The target is a STAS/SEC14 domain-containing protein from Myxococcota.

Target sequence: MEPRVEWDESRWPVVRCRIEGEHHRDMAGEVLDPLARLLQGRRPFALLWDLRELSPPGPWAVRALGELRRRHARALGTILRAEAHVVSNRALLGMVAMISWFQRAPMPERSFLDPAAAERWLTARIDADATLASIAHGAAESWT

Starting binder sequence: NKLTDEIIDKMVEEMAKFLEGEDIDLDKFDIDDFDEEEKEKIFNAFHDVFFSALFDLSDEQKKQLLKDMKDKLAQ

Modelled complex:
Amino acid sequence: MEPRVEWDESRWPVVRCRIEGEHHRDMAGEVLDPLARLLQGRRPFALLWDLRELSPPGPWAVRALGELRRRHARALGTILRAEAHVVSNRALLGMVAMISWFQRAPMPERSFLDPAAAERWLTARIDADATLASIAHGAAESWT
Amino acid sequence: NKLTDEIIDKMVEEMAKFLEGEDIDLDKFDIDDFDEEEKEKIFNAFHDVFFSALFDLSDEQKKQLLKDMKDKLAQ
Repeated sequence: MEPRVEWDESRWPVVRCRIEGEHHRDMAGEVLDPLARLLQGRRPFALLWDLRELSPPGPWAVRALGELRRRHARALGTILRAEAHVVSNRALLGMVAMISWFQRAPMPERSFLDPAAAERWLTARIDADATLASIAHGAAESWT
Repeated sequence: NKLTDEIIDKMVEEMAKFLEGEDIDLDKFDIDDFDEEEKEKIFNAFHDVFFSALFDLSDEQKKQLLKDMKDKLAQ
């Protein structure tokens, strides 16, 4: 499978990132740079990672993501307010759990094998967050 | 210094359970107990187990993986 990264911001406040294929250092720009841009922005969002077709990442890629999150620590919990990951197998669940354990998120974060469960959970997190809920109803400047 | 033989054995036991199909439970360990050198050992040892678990492992391979993990944590 050829490597591919797809970002979808069209359904804000839900931002989706789908990663497929072999992960190598050249993909870091396609994943880490857009994420950094979103974290530096002023518009709060929730993030859904679709990793079901991702080839297993090496330790370098795992560390690079952790370093990026540490660099943007202020944005975690304020701009990125909820995060879900969908993975294809238990080994990847283990890897994601390890990253979360080393860098505890200041916002709700959860991993799933079932994409429908991930969508339901993320929807519940958006509904429970006044800022995200306001954006989801198309009223960033007002409450309804 | 907090990565004692007792803690290492508990970590190896948790990974053994994981390799046999149980869910991973890292909450029984507090990452903040460990200094940066210990964290590096733990990260590398755990990552090697999870990466290897992507493949079908024989019982002998699982035993060797857990032994390697223990050795990495103890050095």

All structures and changes in binding described here are computed predictions, not measurements.

## Mutant 1: positions 26 and 50

Mutating the starting binder with Leu26Met and Phe50Lys is predicted to diminish binding sharply. In the parent, loop residue Leu26 rests against the target's Ala97 and Trp101, while Phe50, in helix 2, covers target Gly94, Met95 and Met98. The mutant cannot be placed reliably on the target. Methionine is a mild substitute for leucine, so the likelier cause is lysine's charge on a nonpolar surface.

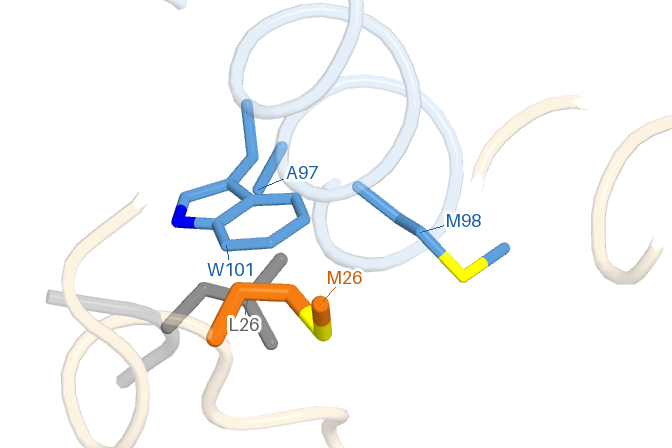
Leu26Met near target Ala97, Met98 and Trp101, with the old side chain in gray, the new one in orange and target residues in blue. Throughout, dashed lines are the polar contacts of just the one model drawn; the text counts only contacts that most of the models share.

## Mutant 2: positions 31 and 46

Ile31Val with Phe46Leu is predicted to diminish binding greatly. The parent's Ile31, in the loop, touches target Trp101 and Phe102, and its Phe46, in helix 2, touches Met98 and Trp101. No dependable complex emerges for the mutant. Both replacements are hydrophobic but smaller, and together they may leave the target's tryptophan poorly enclosed.

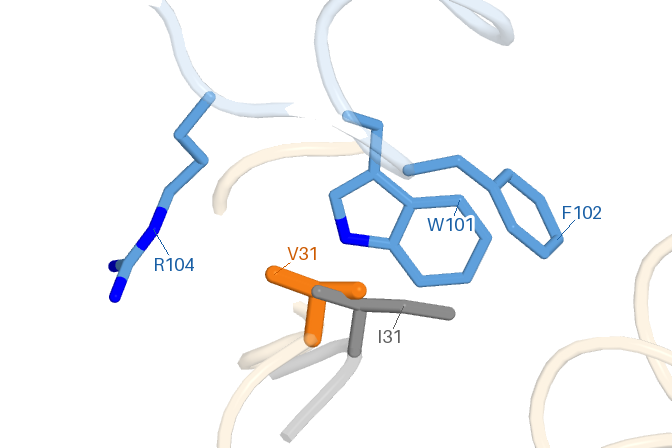
Ile31Val overlaid on the parent's pose, beside target Trp101, Phe102 and Arg104.

## Mutant 3: positions 21 and 54

The pair Gly21Gln and Leu54Ile is predicted to diminish binding by a wide margin. In the parent's loop, Gly21 makes a backbone hydrogen bond to target Arg90, while Leu54 in helix 2 meets target Pro56 and Ala91. The mutant's placement is uncertain. Glutamine may disfavor a backbone shape open to glycine, or isoleucine's branching may sit badly in the helix.

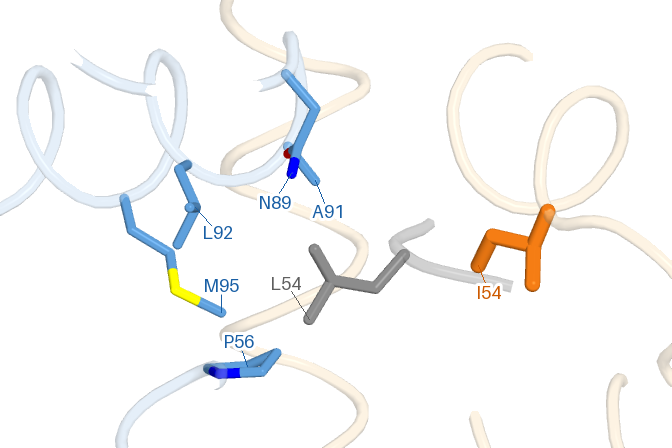
Leu54Ile overlaid on the parent's pose, with target Pro56, Ala91 and Met95 nearby.

## Mutant 4: positions 29 and 47

Combining Phe29Thr and His47Phe is predicted to boost binding. The binder's His47, in helix 2, lies against target Gly58, Pro59 and Met98; phenylalanine keeps these neighbors and also reaches Val62 and Met95. In the loop, Thr29 preserves both the backbone hydrogen bond and the packing that Phe29 has with target Trp101.

Binder Gly21 loses its bond to Arg90, and binder Phe46 its contact with Met98. A nonpolar ring fitting a nonpolar patch plausibly outweighs those losses, though neither mutation is tested alone. This mutant becomes the parent.

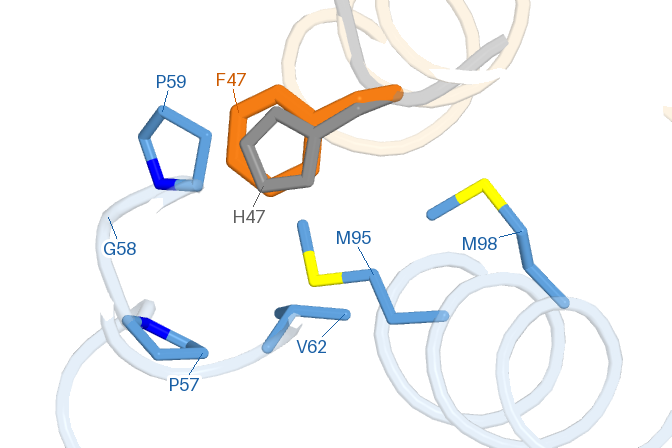
His47Phe among target Gly58, Pro59, Val62, Met95 and Met98.

## Mutant 5: positions 54 and 56

With Leu54Gln and Asp56Ser, the binder is predicted to suffer a steep drop in binding. The mutant has no trustworthy bound arrangement. Glutamine replaces the leucine lying against target Pro56 and Ala91, whereas the binder's Asp56, in a loop, has no steady partner on the target. Either lost hydrophobic contact or a disturbed end of helix 2 could be responsible.

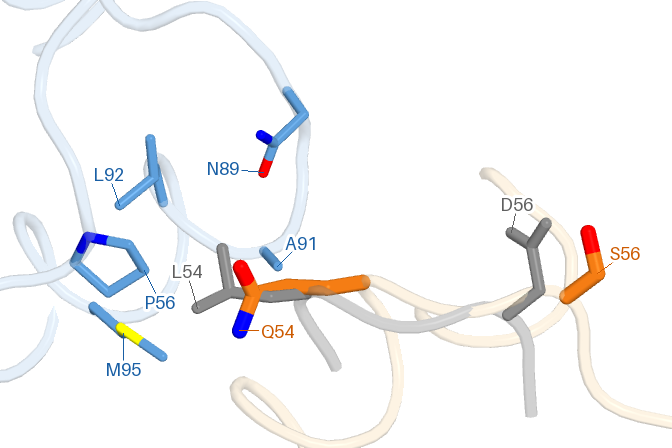
Leu54Gln and Asp56Ser, shown with target Pro56, Ala91 and Met95.

## Mutant 6: positions 51, 52 and 54

Phe51Tyr, Ser52Ala and Leu54Gln, all in helix 2, are together predicted to boost binding. Tyr51 keeps the contact with target Met95 but leaves Pro56, and Gln54 keeps Pro56 but leaves Ala91. Position 52 has no steady target contact before or after. Elsewhere, binder Met11 gains contact with target Trp101.

These contacts do not readily explain the gain. Alanine may stabilize the helix, and polar groups may suit this edge of the site. Leu54Gln also appears in mutant 5, so its effect seems to depend on the accompanying mutations. All three are carried forward.

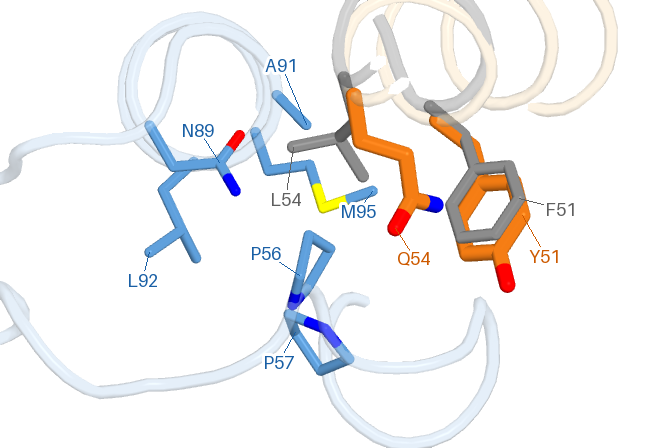
Leu54Gln and Phe51Tyr beside target Pro56, Ala91 and Met95.

## Mutant 7: positions 27 and 50

Introducing Asp27Gly and Phe50Ala is predicted to diminish binding severely. Loop position 27 only grazes target Arg104 in either form. Ala50 still meets target Gly94 but cannot reach Met95 or Met98, which probably leaves a hollow where the ring sits in the parent.

The binder also loses the Asn44 hydrogen bond to target Arg63, the Gln54 contact with Pro56 and the Phe18 packing against Arg90. New contacts from binder Phe18, Leu19 and Phe43 to target Leu93, Arg90 and Pro59, respectively, do not appear to compensate.

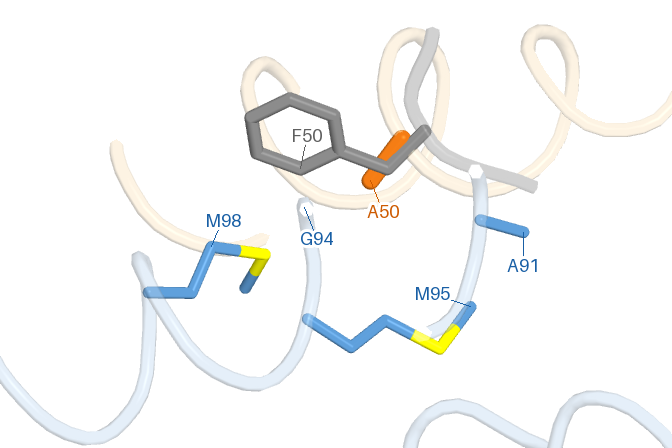
Phe50Ala facing target Ala91, Gly94, Met95 and Met98.

## Mutant 8: positions 40, 43, 47 and 50

The helix 2 mutations Glu40Lys, Phe43Lys, Phe47Gln and Phe50Leu are predicted to diminish binding drastically. Lys40 forfeits the salt bridge to target Arg63. Lys43 retains only Phe102, giving up Val62, Arg63 and Met98, and Gln47 retains only Met98. Leu50 keeps the target neighbors of Phe50.

The binder shifts on the target, losing its Leu26 contact with Ala97 and its Asn44 bond to Arg63. The likely explanation is that polar side chains cover the nonpolar surface poorly while the new lysines repel the arginine.

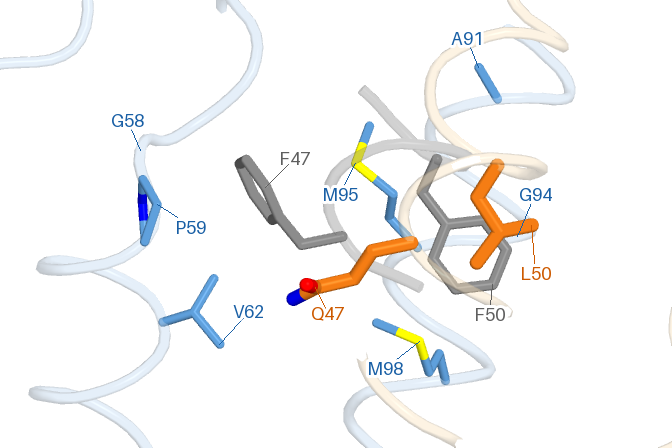
Phe50Leu and Phe47Gln against target Pro59, Val62, Gly94, Met95 and Met98.

## Mutant 9: positions 31, 40, 46 and 54

Ile31Pro, Glu40Asp, Phe46Met and Gln54Phe are jointly predicted to diminish binding greatly. No reliable placement is found, and each mutation offers a possible cause. Proline constrains the binder's loop beside target Trp101 and Phe102, and aspartate shortens the reach to Arg63. Methionine removes a ring next to Trp101, while phenylalanine adds bulk beside Pro56.

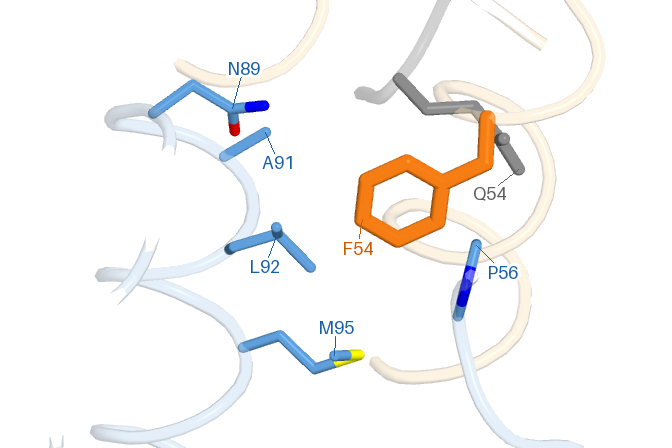
Gln54Phe near target Pro56, Ala91 and Met95.

## Mutant 10: positions 1, 10 and 74

Asn1Gly, Lys10Glu and Ala74Gln are predicted to diminish binding sharply. They fall at the binder's N-terminus, in helix 1 and in helix 3, and none of the original residues steadily touches the target. Even so, the mutant's bound position is unresolved, a result the contacts do not explain.

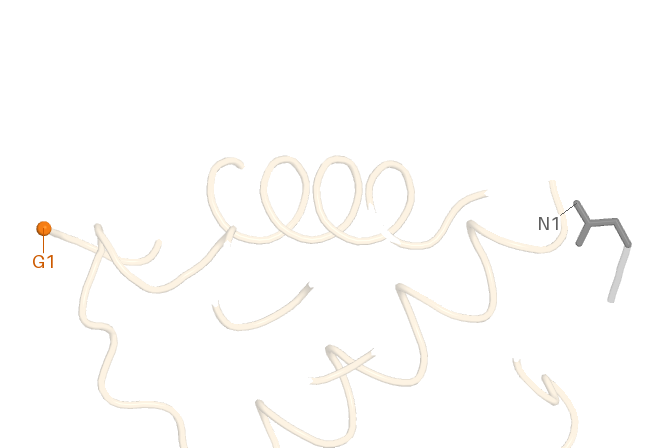
Asn1Gly overlaid on the parent's pose, with no target residue close enough to draw.

## Mutant 11: positions 29 and 51

Thr29Phe, which restores the starting residue, and Tyr51Asn are together predicted to boost binding. Phe29 has the same backbone bond and packing with target Trp101 as threonine, and Asn51 takes over tyrosine's contact with Met95. Binder Phe43 gains target Pro59, while binder Met11 leaves Trp101 and Phe50 leaves Met95.

The contacts give no clear reason for the gain, although a ring may cover the tryptophan better. If so, the boost in mutant 4 may owe more to Phe47 than to Thr29. This mutant is the new parent.

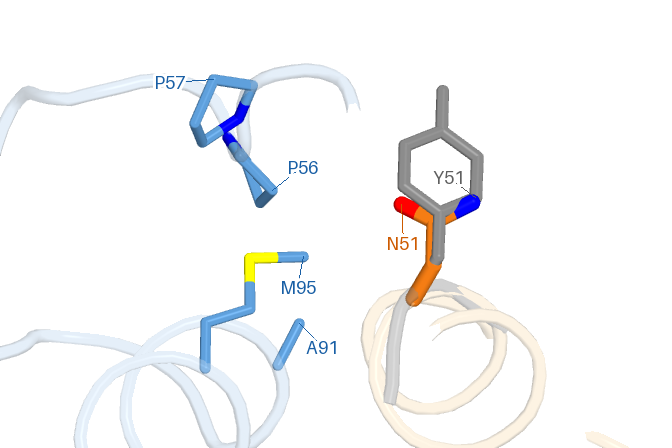
Tyr51Asn beside target Pro56, Pro57, Ala91 and Met95.

## Mutant 12: positions 22 and 54

The combination of Glu22Tyr and Gln54Glu is predicted to diminish binding heavily. In the parent, loop residue Glu22 bonds to target Arg90 through the backbone, and Gln54 rests on target Pro56. The mutant gives no convincing complex. Tyrosine could in principle keep a backbone bond, but it removes a negative charge near the arginine, while Glu54 puts one beside a nonpolar proline. Either might be costly.

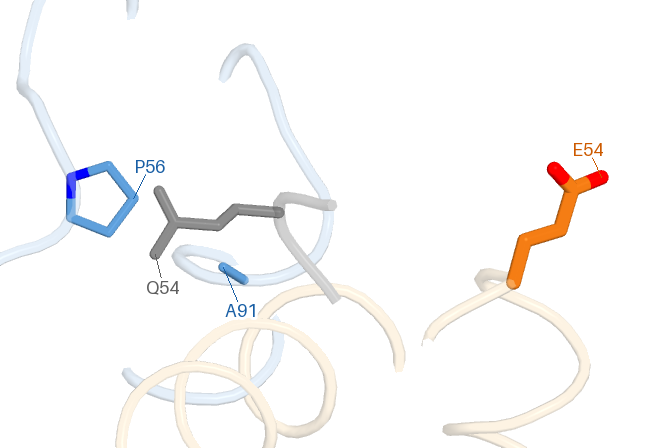
Gln54Glu overlaid on the parent's pose, next to target Pro56 and Ala91.

## Mutant 13: positions 51 and 54

Returning to the starting residues with Asn51Phe and Gln54Leu is predicted to diminish binding greatly. Leu54 regains target Ala91 alongside Pro56, and binder Asp32 forms a salt bridge with target Arg104. Phe51, however, loses asparagine's contact with Met95 and only skims Pro56. Read with mutant 6, this suggests that the end of helix 2 does better with some polar character than with this hydrophobic pair.

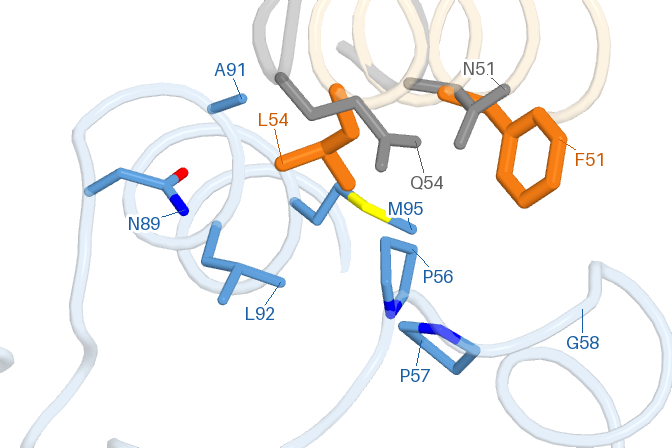
Gln54Leu and Asn51Phe near target Pro56, Ala91 and Met95.

## Mutant 14: positions 18, 22, 29 and 47

Phe18Arg, Glu22Lys, Phe29Met and Phe47Val are predicted to diminish binding steeply. In the parent, Phe18 in helix 1 lies against target Arg90 and Gly94, and both it and Glu22 make backbone bonds to Arg90. The mutant cannot be positioned with confidence. Its added positive charges probably repel that arginine. It also loses the ring beside target Trp101, and valine is likely too short to span Pro59, Val62 and the methionines.

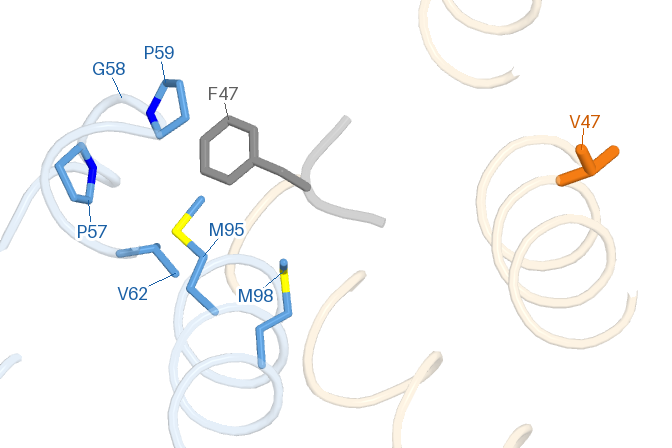
Phe47Val overlaid on the parent's pose, among target Gly58, Pro59, Val62, Met95 and Met98.

## Mutant 15: positions 5, 10, 51 and 74

Together, Asp5Pro, Lys10Glu, Asn51Tyr and Ala74Gln are predicted to boost binding. Only position 51 steadily touches the target, and tyrosine meets Met95 just as asparagine does. Its ring may cover the methionine more fully while keeping a polar tip, or the changes in helices 1 and 3 may act indirectly; the contacts do not settle this. Lys10Glu and Ala74Gln also occur in mutant 10, so they are tolerated in at least this setting. All four mutations pass into the parent.

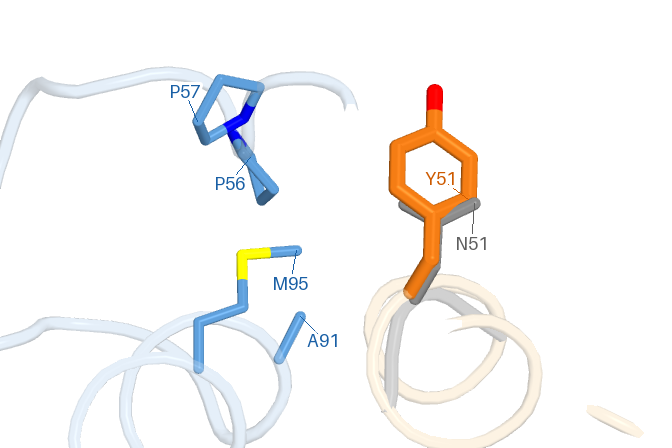
Asn51Tyr beside target Pro56, Pro57, Ala91 and Met95.

## Mutant 16: positions 39, 51 and 54

In helix 2, Lys39Arg, Tyr51Phe and Gln54Gly are predicted to diminish binding. Arg39 only brushes target Phe102, which lysine lies against. Phe51 keeps Met95 and adds Pro56, but Gly54 leaves Pro56 and makes only a glancing contact with Ala91. Binder Phe34 gains target Trp101 as Phe46 loses it. Looser packing at positions 39 and 54, along with glycine's tendency to destabilize helices, may account for the decline.

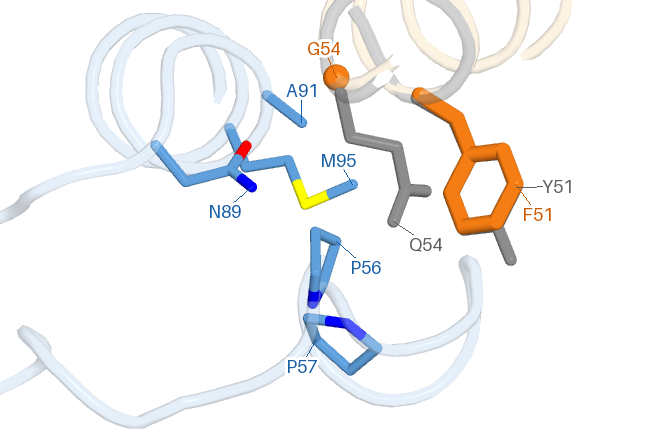
Tyr51Phe and Gln54Gly near target Pro56, Ala91 and Met95.

## Mutant 17: positions 22 and 50

Glu22Ser with Phe50Lys is predicted to diminish binding sharply, and the mutant has no dependable placement. Serine removes the binder's acidic side chain near target Arg90, and lysine replaces the ring covering target Gly94 and Met98. As in mutant 1, a charge on that nonpolar patch is the main suspect, though again it is not tested alone.

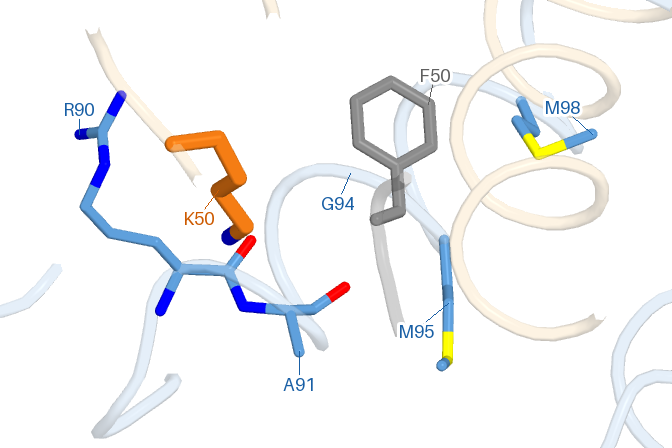
Phe50Lys overlaid on the parent's pose, facing target Gly94, Met95 and Met98.

## The resulting design

The best design overall is mutant 15: NKLTPEIIDEMVEEMAKFLEGEDIDLDKFDIDDFDEEEKEKIFNAFFDVFYAAQFDLSDEQKKQLLKDMKDKLQQ

It differs from the starting binder by Asp5Pro, Lys10Glu, His47Phe, Phe51Tyr, Ser52Ala, Leu54Gln and Ala74Gln. Together these are predicted to boost binding greatly, and the interface is modelled with confidence.

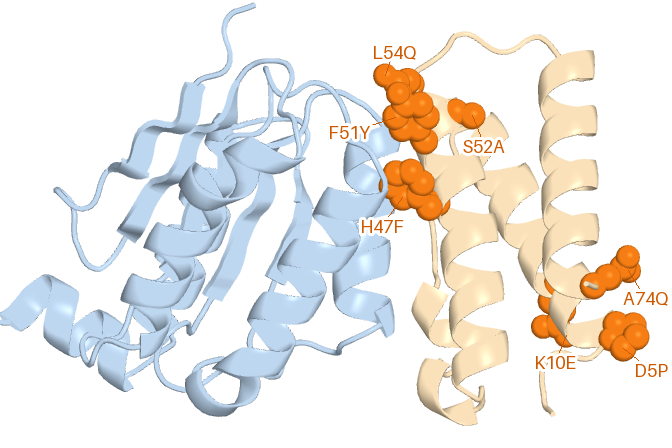
The whole final complex, with the target in pale blue, the binder in pale orange and side chains that differ from the start as orange spheres.

## What this target wants

Every mutant carries several mutations, so preferences at single positions are inferences. The predictions favor a row of aromatic side chains along binder helix 2, with Phe43, Phe46, Phe47 and Phe50 surrounding target Met98. Phe43 and Phe47 also cover Pro59 and Val62, and Phe50 lies over Gly94. Target Trp101 is best enclosed by sizeable hydrophobic residues: the binder's Met11, Leu26, Phe29, Ile31, Ile42 and Phe46. Binder Ile31, Lys39 and Phe43 cover the neighboring Phe102.

Around this core, the predictions favor binder Glu40 and Asn44 facing target Arg63, and Phe18 and Glu22 making backbone bonds to Arg90. Near target Met95 and Pro56, they favor side chains that are uncharged but partly polar: tyrosine or asparagine at binder position 51, paired with glutamine at 54.

They argue against smaller or charged residues in the aromatic row, especially at position 50, against new positive charges near the target's arginines, and against an entirely hydrophobic pair at 51 and 54.